Interviewer: The target is a putative archaeal adenylate kinase, possibly just one domain of it: MDKKAIIVTGTPGTGKTTVAKALAKKLGYSYIDANKVVSQNKLSEGYDRKRKCKVVDIKKLNRFLGNIIKNSKTEVVIDSHLSHYLPSELVKVCVVTKCDLKRLSMILKKRGYPEHKIKENLECEIFDVCLNEAREAGHNILVVETDKKVDYVSLMKKIKIKKTKR

The starting minibinder is: SSMESFLEMKELKKKMTEEEFIRLFNIYRDKVFEKLGYDPPAYSDLPGGGVPEEAIEAAKKILAERQ

Structure prediction before any mutation:
């Protein structure tokens, strides 16, 4: 397979969707919402009553996304905080969105998150969970801080260079 | 309020190198596993109790190793 995806990951609320949609538009790539892939293809394999959330089978998700990458007429930008679990050989660049903790807290409050979910996401952000997991997966990473206006010209140049692993 | 432990960790993180913070991340992940009784979820559904006191203490110890 010659095609590789651009993936956009990061803590919920840090601007993944905005960045992913803008990149897809500017590059002429297809935008893929992985949450829609999960729901449209029934990739949730149950409900964790202890944590009150859907359980997503990552192996099935990866297979489905891999087929989308391989079979798409265009290259794709995949928007998901789960996308960094894709094998690195399918991923050209992993964009990790980040934002300030106070700003993230305000955004999640506006979205109506209960306090415990806000704290869960703040823990994810302060400990760089998405970034560190993307490193463990071996991705070529670009960090985008969304507190300021994103410079998409600079970001697209960095994507074209294809950063080496460190 | 509830932001205090997050802001304290942010200040400690500013003082750390990338390698030092990766060490801290692994200590944090081990503590989350001990608290939950299973590996952290594959997405950002963490226990949400604030930054564990043990993680703050571990950060201070890592920084103190530099003298």
């Amino acid at each position: 397979m010659d095609k590789k995806a651009i993936i956009v990951t990061g803590t919920p609320g840090t601007g993944k969707t905005t960045v992913a949609k803008a990149l897809a538009k500017k590059l002429g790539y297809s935008y893929i919402d992985a949450n829609k892939v999960v729901s449209q293809n029934k990739l949730s394999e149950g409900y964790d009553r202890k944590r009150k959330c859907k359980v997503v089978d990552i192996k099935k998700l990866n297979r489905f996304l891999g087929n989308i990458i391989k079979n798409s007429k265009t290259e794709v930008v995949i928007d998901s905080h789960l996308s960094h679990y894709l094998p690195s050989e399918l991923v050209k660049v992993c964009v990790v969105t980040k934002c300030d903790l106070k700003r993230l807290s305000m955004i999640l409050k506006k979205r109506g998150y209960p306090e415990h979910k806000i704290k869960e996401n703040l823990e994810c952000e302060i400990f760089d969970v998405c970034l560190n997991e993307a490193r463990e997966a071996g991705h070529n990473i670009l960090v985008v801080e969304t507190d300021k206006k994103v410079d998409y010209v600079s970001l697209m140049k960095k994507i074209k260079i294809k950063k080496t692993k460190r | 309020s509830s932001m205090e432990s997050f802001l304290e960790m942010k200040e400690l993180k500013k003082k750390m190198t990338e390698e030092e913070f990766i060490r801290l991340f692994n200590i944090y992940r081990d503590k989350v596993f001990e608290k939950l009784g299973y590996d952290p979820p594959a997405y950002s559904d963490l226990p949400g109790g604030g930054v564990p006191e043990e993680a703050i203490e571990a950060a201070k110890k890592i920084l103190a190793e530099r003298q």

Where does it sit?

Designer: Its helices gather around the target's I126 and F127, and a long loop runs past the target's R51, H81 and Y85. Structures and binding changes alike come from a model's predictions, not from measurement. Each step makes swaps in the incumbent, the best binder so far.

Interviewer: E18→R with P47→L: keep or toss?

Designer: Either; predicted binding is about the same, so the incumbent stays. In the binder's second helix, E18 forms a salt bridge with the target's R135. Arginine still packs there but brings like charges together, which suggests the bridge is dispensable. In the loop, both proline and leucine only graze the target near E123.

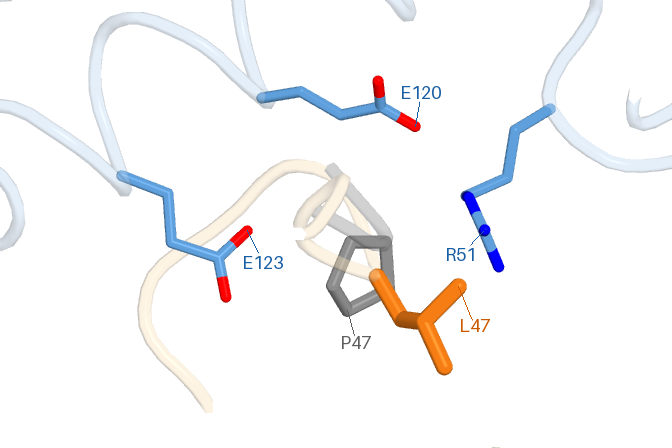
P47→L beside the target's R51, E120 and E123, with the old side chain gray, the new one orange and target residues blue. Only one of the repeated predictions is pictured each time, with dashes for its possible hydrogen bonds; only those that persist from model to model count as bonds in the text.

Interviewer: True or false: A42→G with G48→P changes binding very little.

Designer: True, as modelled, and neither is kept. Loop position 42 hydrogen-bonds to the target's Y85 through its backbone, which glycine can do too. Proline at 48 gives up a backbone hydrogen bond to the target's E123, at little apparent cost.

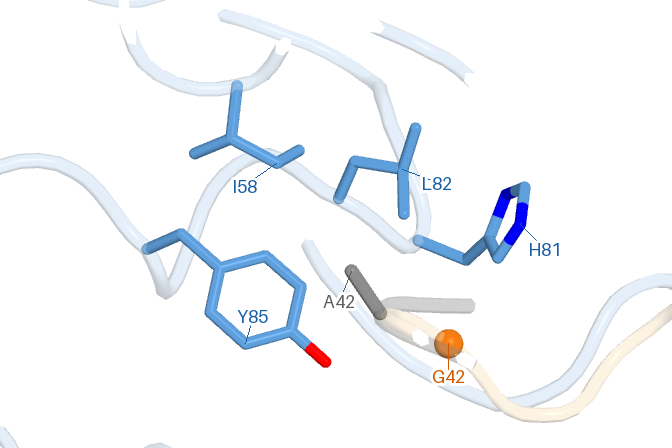
A42→G near the target's I58, H81, L82 and Y85.

Interviewer: Tell me whether E18→W with I22→M affects binding.

Designer: It seems to: predicted binding weakens sharply, and the model cannot place the binder reliably. The salt bridge to the target's R135 is removed, and I22, a helical turn away, only brushes N132 and R135 to begin with. Since arginine is tolerated at 18, a bulky ring may be more troublesome than the lost bridge, though methionine could share the blame.

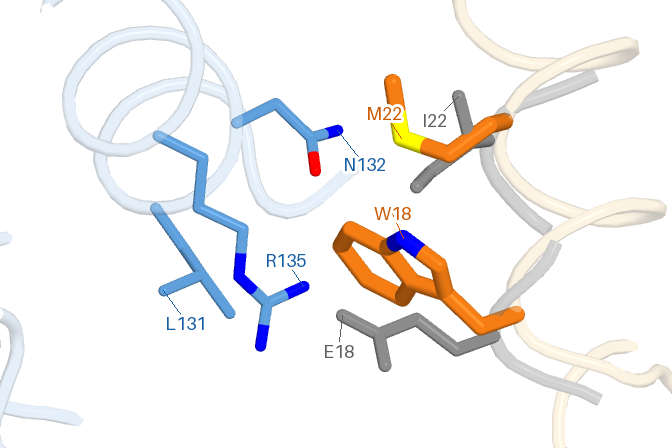
E18→W and I22→M near the target's L131, N132 and R135.

Interviewer: Is K10→Q with K13→L an upgrade?

Designer: No, it's a large predicted downgrade, with no dependable pose. Both lysines sit in the first helix. K10 pairs with the target's D100 and leans on L101, while K13 pairs with D128 and hydrogen-bonds to the I126 backbone. Neutral replacements cannot make salt bridges, so the helix probably loses its anchorage.

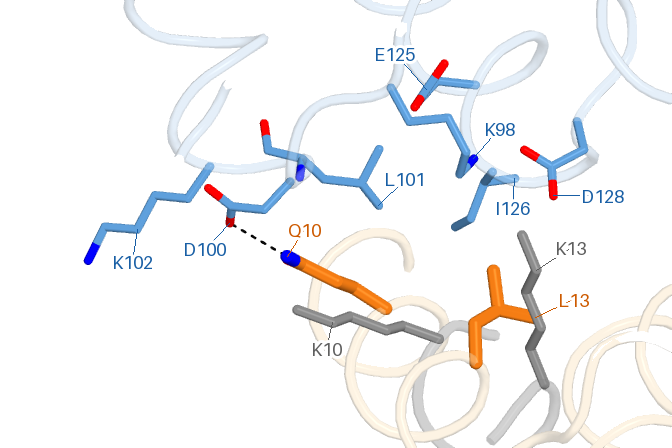
K10→Q and K13→L near the target's D100, L101, I126 and D128.

Interviewer: Claim: F21→W with R29→S makes a better binder. Agree or disagree?

Designer: Disagree; it's predicted to bind much worse. In the second helix, tryptophan keeps F21's contact with the target's F127 and hydrogen-bonds to D128, but serine is too short and uncharged to replace R29's salt bridge to E136. The binder's L24 also leaves F127, and loop bonds to the target's Y85 and R51 vanish. Either swap could be unsettling the fit.

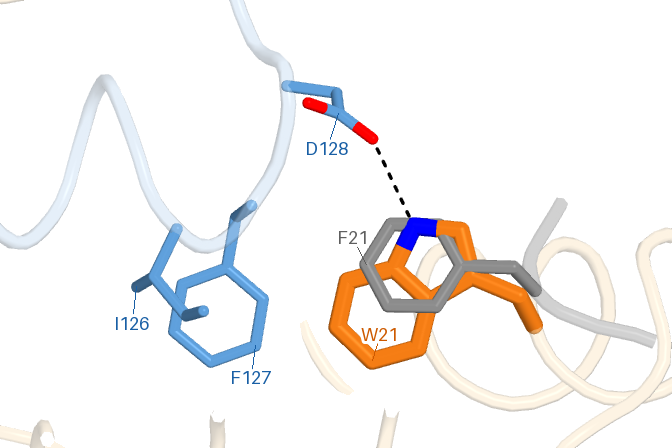
F21→W beside the target's I126, F127 and D128.

Interviewer: After F25→N with Y28→V, does the binder attach better?

Designer: No, far less well in the prediction, which settles on no clear pose. Both second-helix rings rest against the target's F127. F25 also covers V129 and N132, and Y28 hydrogen-bonds to E123. Smaller side chains presumably leave this largely greasy patch uncovered.

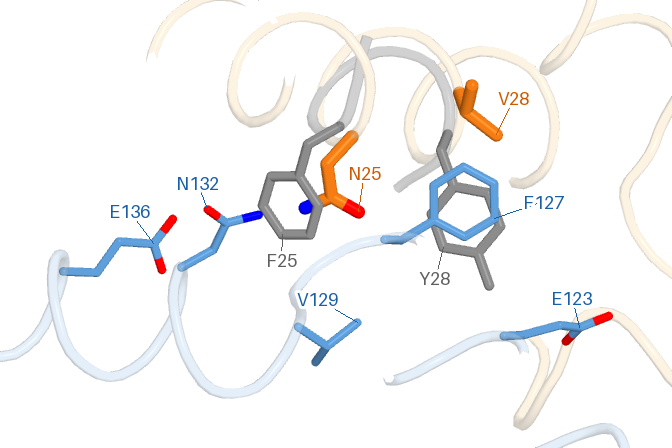
F25→N and Y28→V near the target's E123, F127, V129 and N132.

Interviewer: F25→Y with P47→L: keep or toss?

Designer: Keep; predicted binding improves, making this the incumbent. Tyrosine preserves the packing on the target's F127, V129 and N132, and its hydroxyl may suit the patch's polar rim. L47 gains a backbone hydrogen bond to the target's E123, while the binder's R29 switches from E136 to E133. P47→L brings no gain when paired with E18→R, which hints at tyrosine without isolating it.

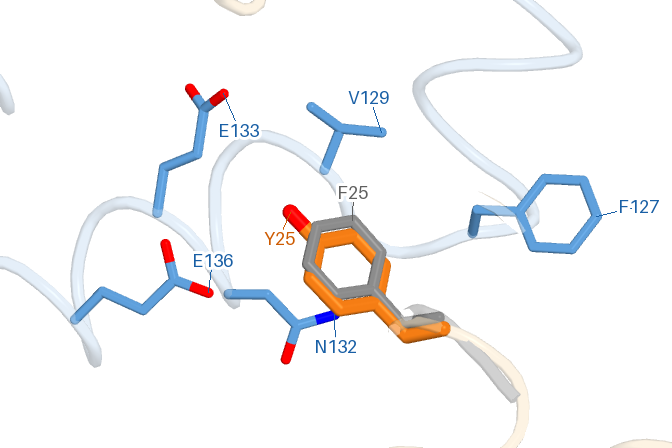
F25→Y near the target's F127, V129, N132 and E133.

Interviewer: True or false: E18→I with Y38→F changes binding very little.

Designer: False; computed binding deteriorates badly, and the placement becomes uncertain. Isoleucine cannot pair with the target's R135. In the loop, Y38 lies against the target's R51, and phenylalanine removes only its hydroxyl. This is another setback with a hydrophobic residue at 18, but again it has a companion swap.

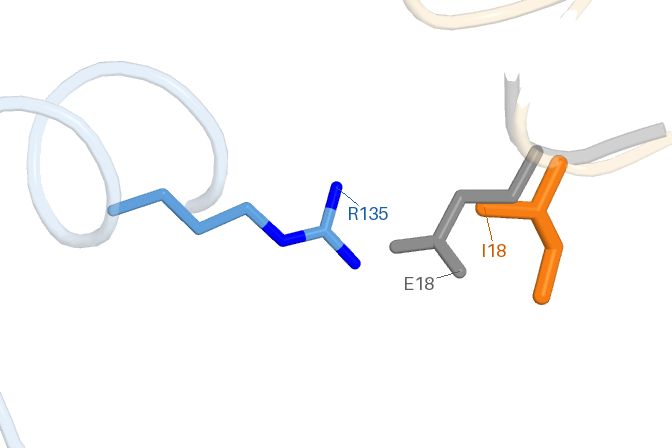
E18→I by the target's R135, with the variant laid onto the earlier design's pose.

Interviewer: Does P41→A with L47→P affect binding?

Designer: It seems to: the prediction is far weaker and offers no trustworthy pose. Alanine removes the proline ring that rests on the target's Y85, and restoring proline at 47 may disrupt the backbone bond to E123. Proline restricts backbone geometry, so moving it plausibly reshapes the loop.

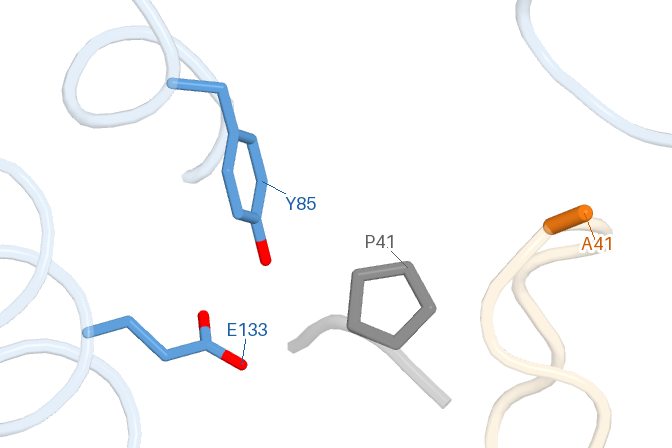
P41→A near the target's Y85 and E133, with the variant overlaid on the earlier pose.

Interviewer: Is D45→H with G48→E an upgrade over the incumbent?

Designer: No, a predicted downgrade. Histidine removes a like-charge pairing with the target's E120 and bonds to R51 through its backbone. E48 keeps the backbone bond to the target's E123, but adds negative charge beside that glutamate, which may hurt. The binder's P41 also slips off the target's Y85.

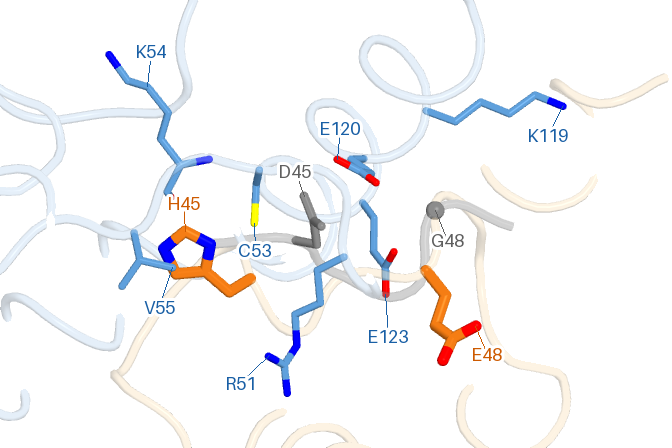
D45→H and G48→E near the target's R51, E120 and E123.

Interviewer: Claim: Y25→F with D45→S binds better. Do you agree?

Designer: I disagree; it's expected to bind worse. Phenylalanine holds the target's V129 and N132 but loses F127, and the binder's R29 returns to E136. Serine sheds the repulsion with the target's E120 yet makes hardly any contact. The result fits a preference for tyrosine at 25, though both replacements of D45 also appear in weaker variants.

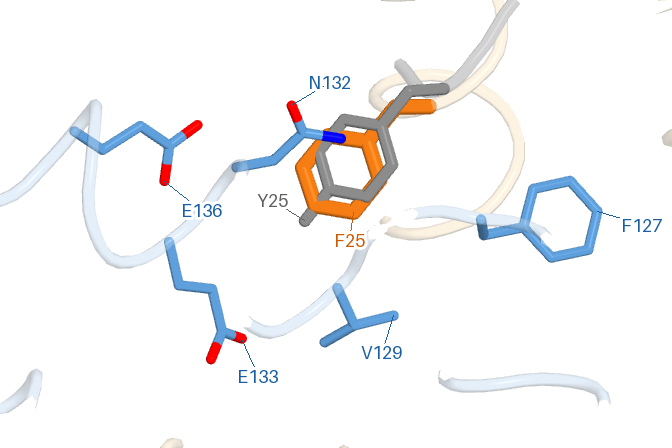
Y25→F near the target's F127, V129 and N132.

Interviewer: With F33→I and P52→V, does it attach better than before?

Designer: Yes, the model has it attaching better, so this becomes the incumbent. Position 33, in the second helix, has no lasting target contact either way. At the start of the third helix, P52 touches the target's F127, whereas valine packs on E123.

The pose shifts too. The binder's K10 gains the target's I126, Y38 hydrogen-bonds to D48, and R29 pairs with E136, while M3 leaves L101 and K102, and Y25 leaves F127. The swaps may work by reseating the binder, and neither can take sole credit.

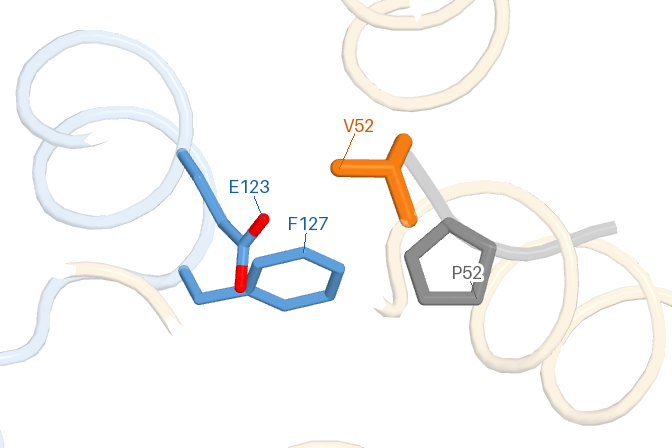
P52→V beside the target's E123 and F127.

Interviewer: F6→Y with G48→Q: keep or toss?

Designer: Toss; modelled binding is much worse. In the first helix, tyrosine retains the target's L122 and E123 but loses K119. Glutamine packs on the target's R51 in place of glycine's backbone bond, and the binder's neighboring G49 loses its bond to E123. A side chain at 48 may distort this stretch in the shifted pose, though the added hydroxyl at 6 could also matter.

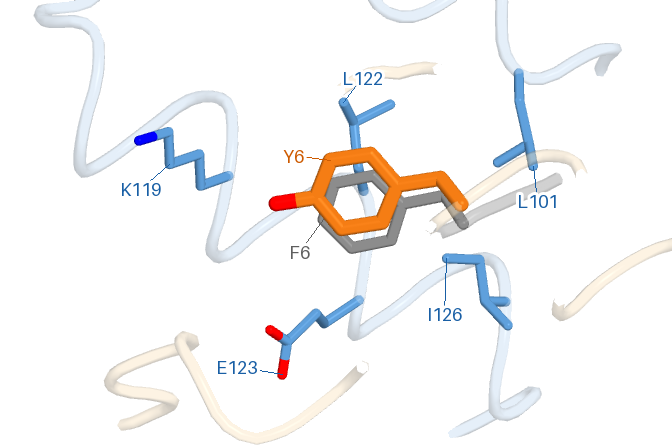
F6→Y near the target's K119, L122 and E123.

Interviewer: True or false: Y25→E with K35→A makes little difference.

Designer: False; predicted binding falls steeply. Glutamate abandons the ring's packing on the target's V129 and N132 and puts a negative charge near D128. K35, late in the second helix, only skims the target's K50, and alanine makes no regular contact, so position 25 is the likelier cause.

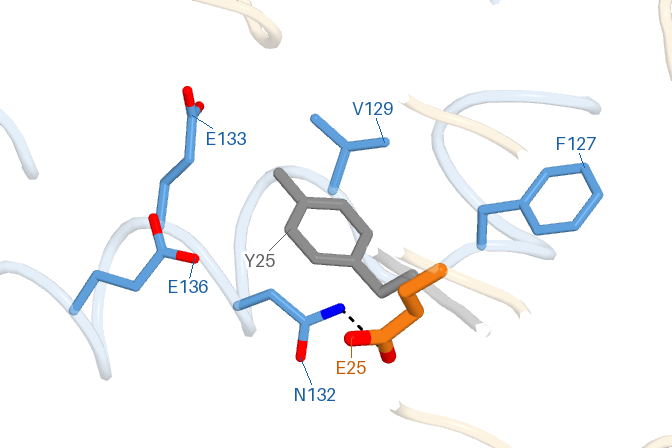
Y25→E near the target's V129, N132, E133 and E136.

Interviewer: Tell me whether Y25→E with Y38→V affects binding.

Designer: It appears to: predicted binding again weakens greatly. E25 now hydrogen-bonds to the target's N132 but still sits near D128, and valine loses Y38's hydrogen bond to the target's D48. A large drop with different companions strengthens the case against an acid at 25.

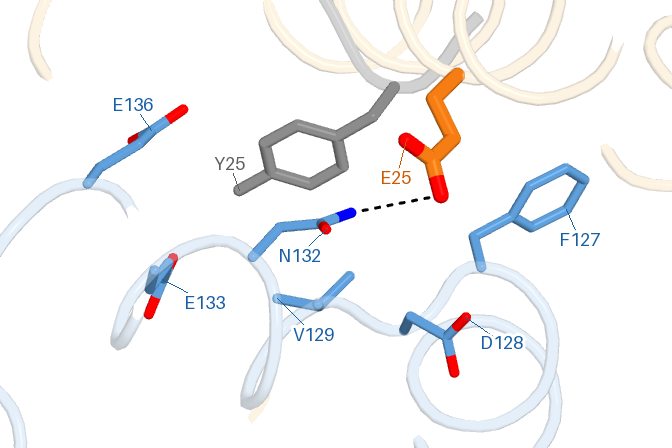
Y25→E near the target's D128, V129 and N132.

Interviewer: Is G48→H with G49→R an upgrade?

Designer: No, the prediction is a downgrade. R49 keeps its backbone bond to the target's E123 and adds a salt bridge to E120, but H48 loses the backbone bond to R51, and the binder's A42 leaves the target's I58. Glycine's flexibility may be worth more here than an extra charge pair.

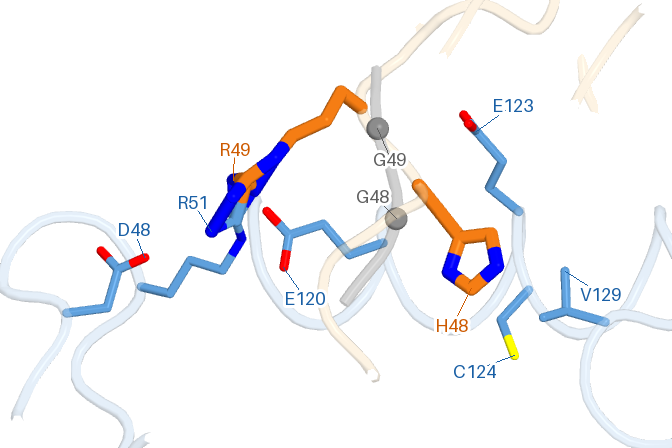
G48→H and G49→R near the target's R51, E120 and E123.

Interviewer: Claim: K10→Y with L47→V beats the incumbent. Agree or disagree?

Designer: Disagree; computed binding is worse. Tyrosine stays on the target's L101 but forfeits the D100 salt bridge and the I126 contact. L47 spans the target's R51, C53 and E120, while the shorter valine reaches only E120. Either loss could explain the decline.

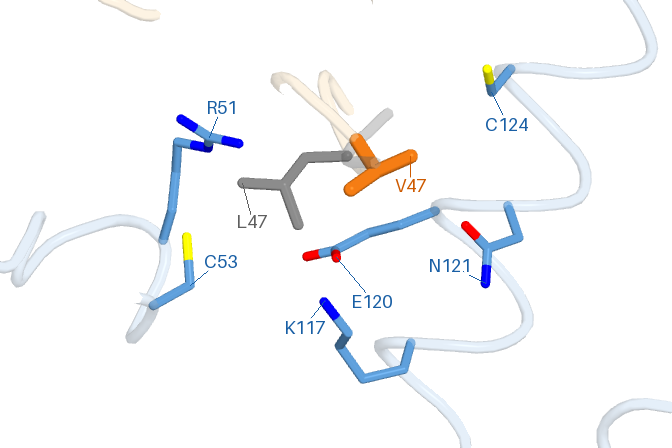
L47→V near the target's R51, C53 and E120.

Interviewer: After F6→T with Y43→L, does it attach better?

Designer: No, about as before in the model, so the incumbent stands. Threonine keeps the target's L122, trading K119 and E123 for L101 and I126. In the loop, Y43 hydrogen-bonds to the target's D48 and H81 and packs among R51, C53 and V55. Leucine instead packs on V129, with backbone bonds to Y85 and E133. New contacts apparently offset the old ones.

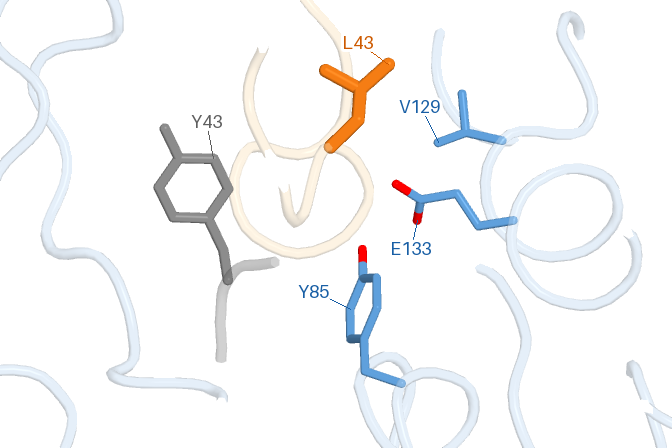
Y43→L near the target's Y85, V129 and E133, with the old binder laid onto the new pose.

Interviewer: Which design is best overall?

Designer: The one carrying F25→Y, F33→I, P47→L and P52→V. It has a confidently modelled interface and is predicted to bind far better than the start: SSMESFLEMKELKKKMTEEEFIRLYNIYRDKVIEKLGYDPPAYSDLLGGGVVEEAIEAAKKILAERQ

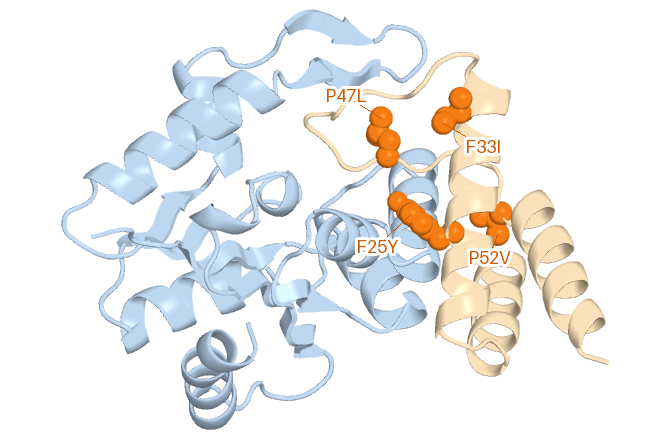
The whole final complex, with the target pale blue, the binder pale orange and side chains that differ from the start as orange spheres.

Interviewer: What does this target want from a binder?

Designer: The predictions favor hydrophobic cover for the target's I126, F127 and V129, supplied by the binder's M9, F21, L24, Y25 and Y28. Around that patch they favor positive side chains, with K10, K13 and R29 meeting the target's D100, D128 and E136.

In the binder's loop, they favor Y38 bonding to the target's D48, proline at 41, D45 near the target's K117, leucines at 46 and 47 for packing, and glycines at 48 and 49 bonding through the backbone to R51 and E123. I33 and V52 are favored as a pair, while positions 6 and 43 show some latitude.

Since the swaps come in pairs, these preferences are inferences. The predictions argue against an acid at 25, shrinking the rings at 25 and 28, neutralizing the first helix's interface lysines, hydrophobic residues at 18, and crowding the loop's glycines in the final pose.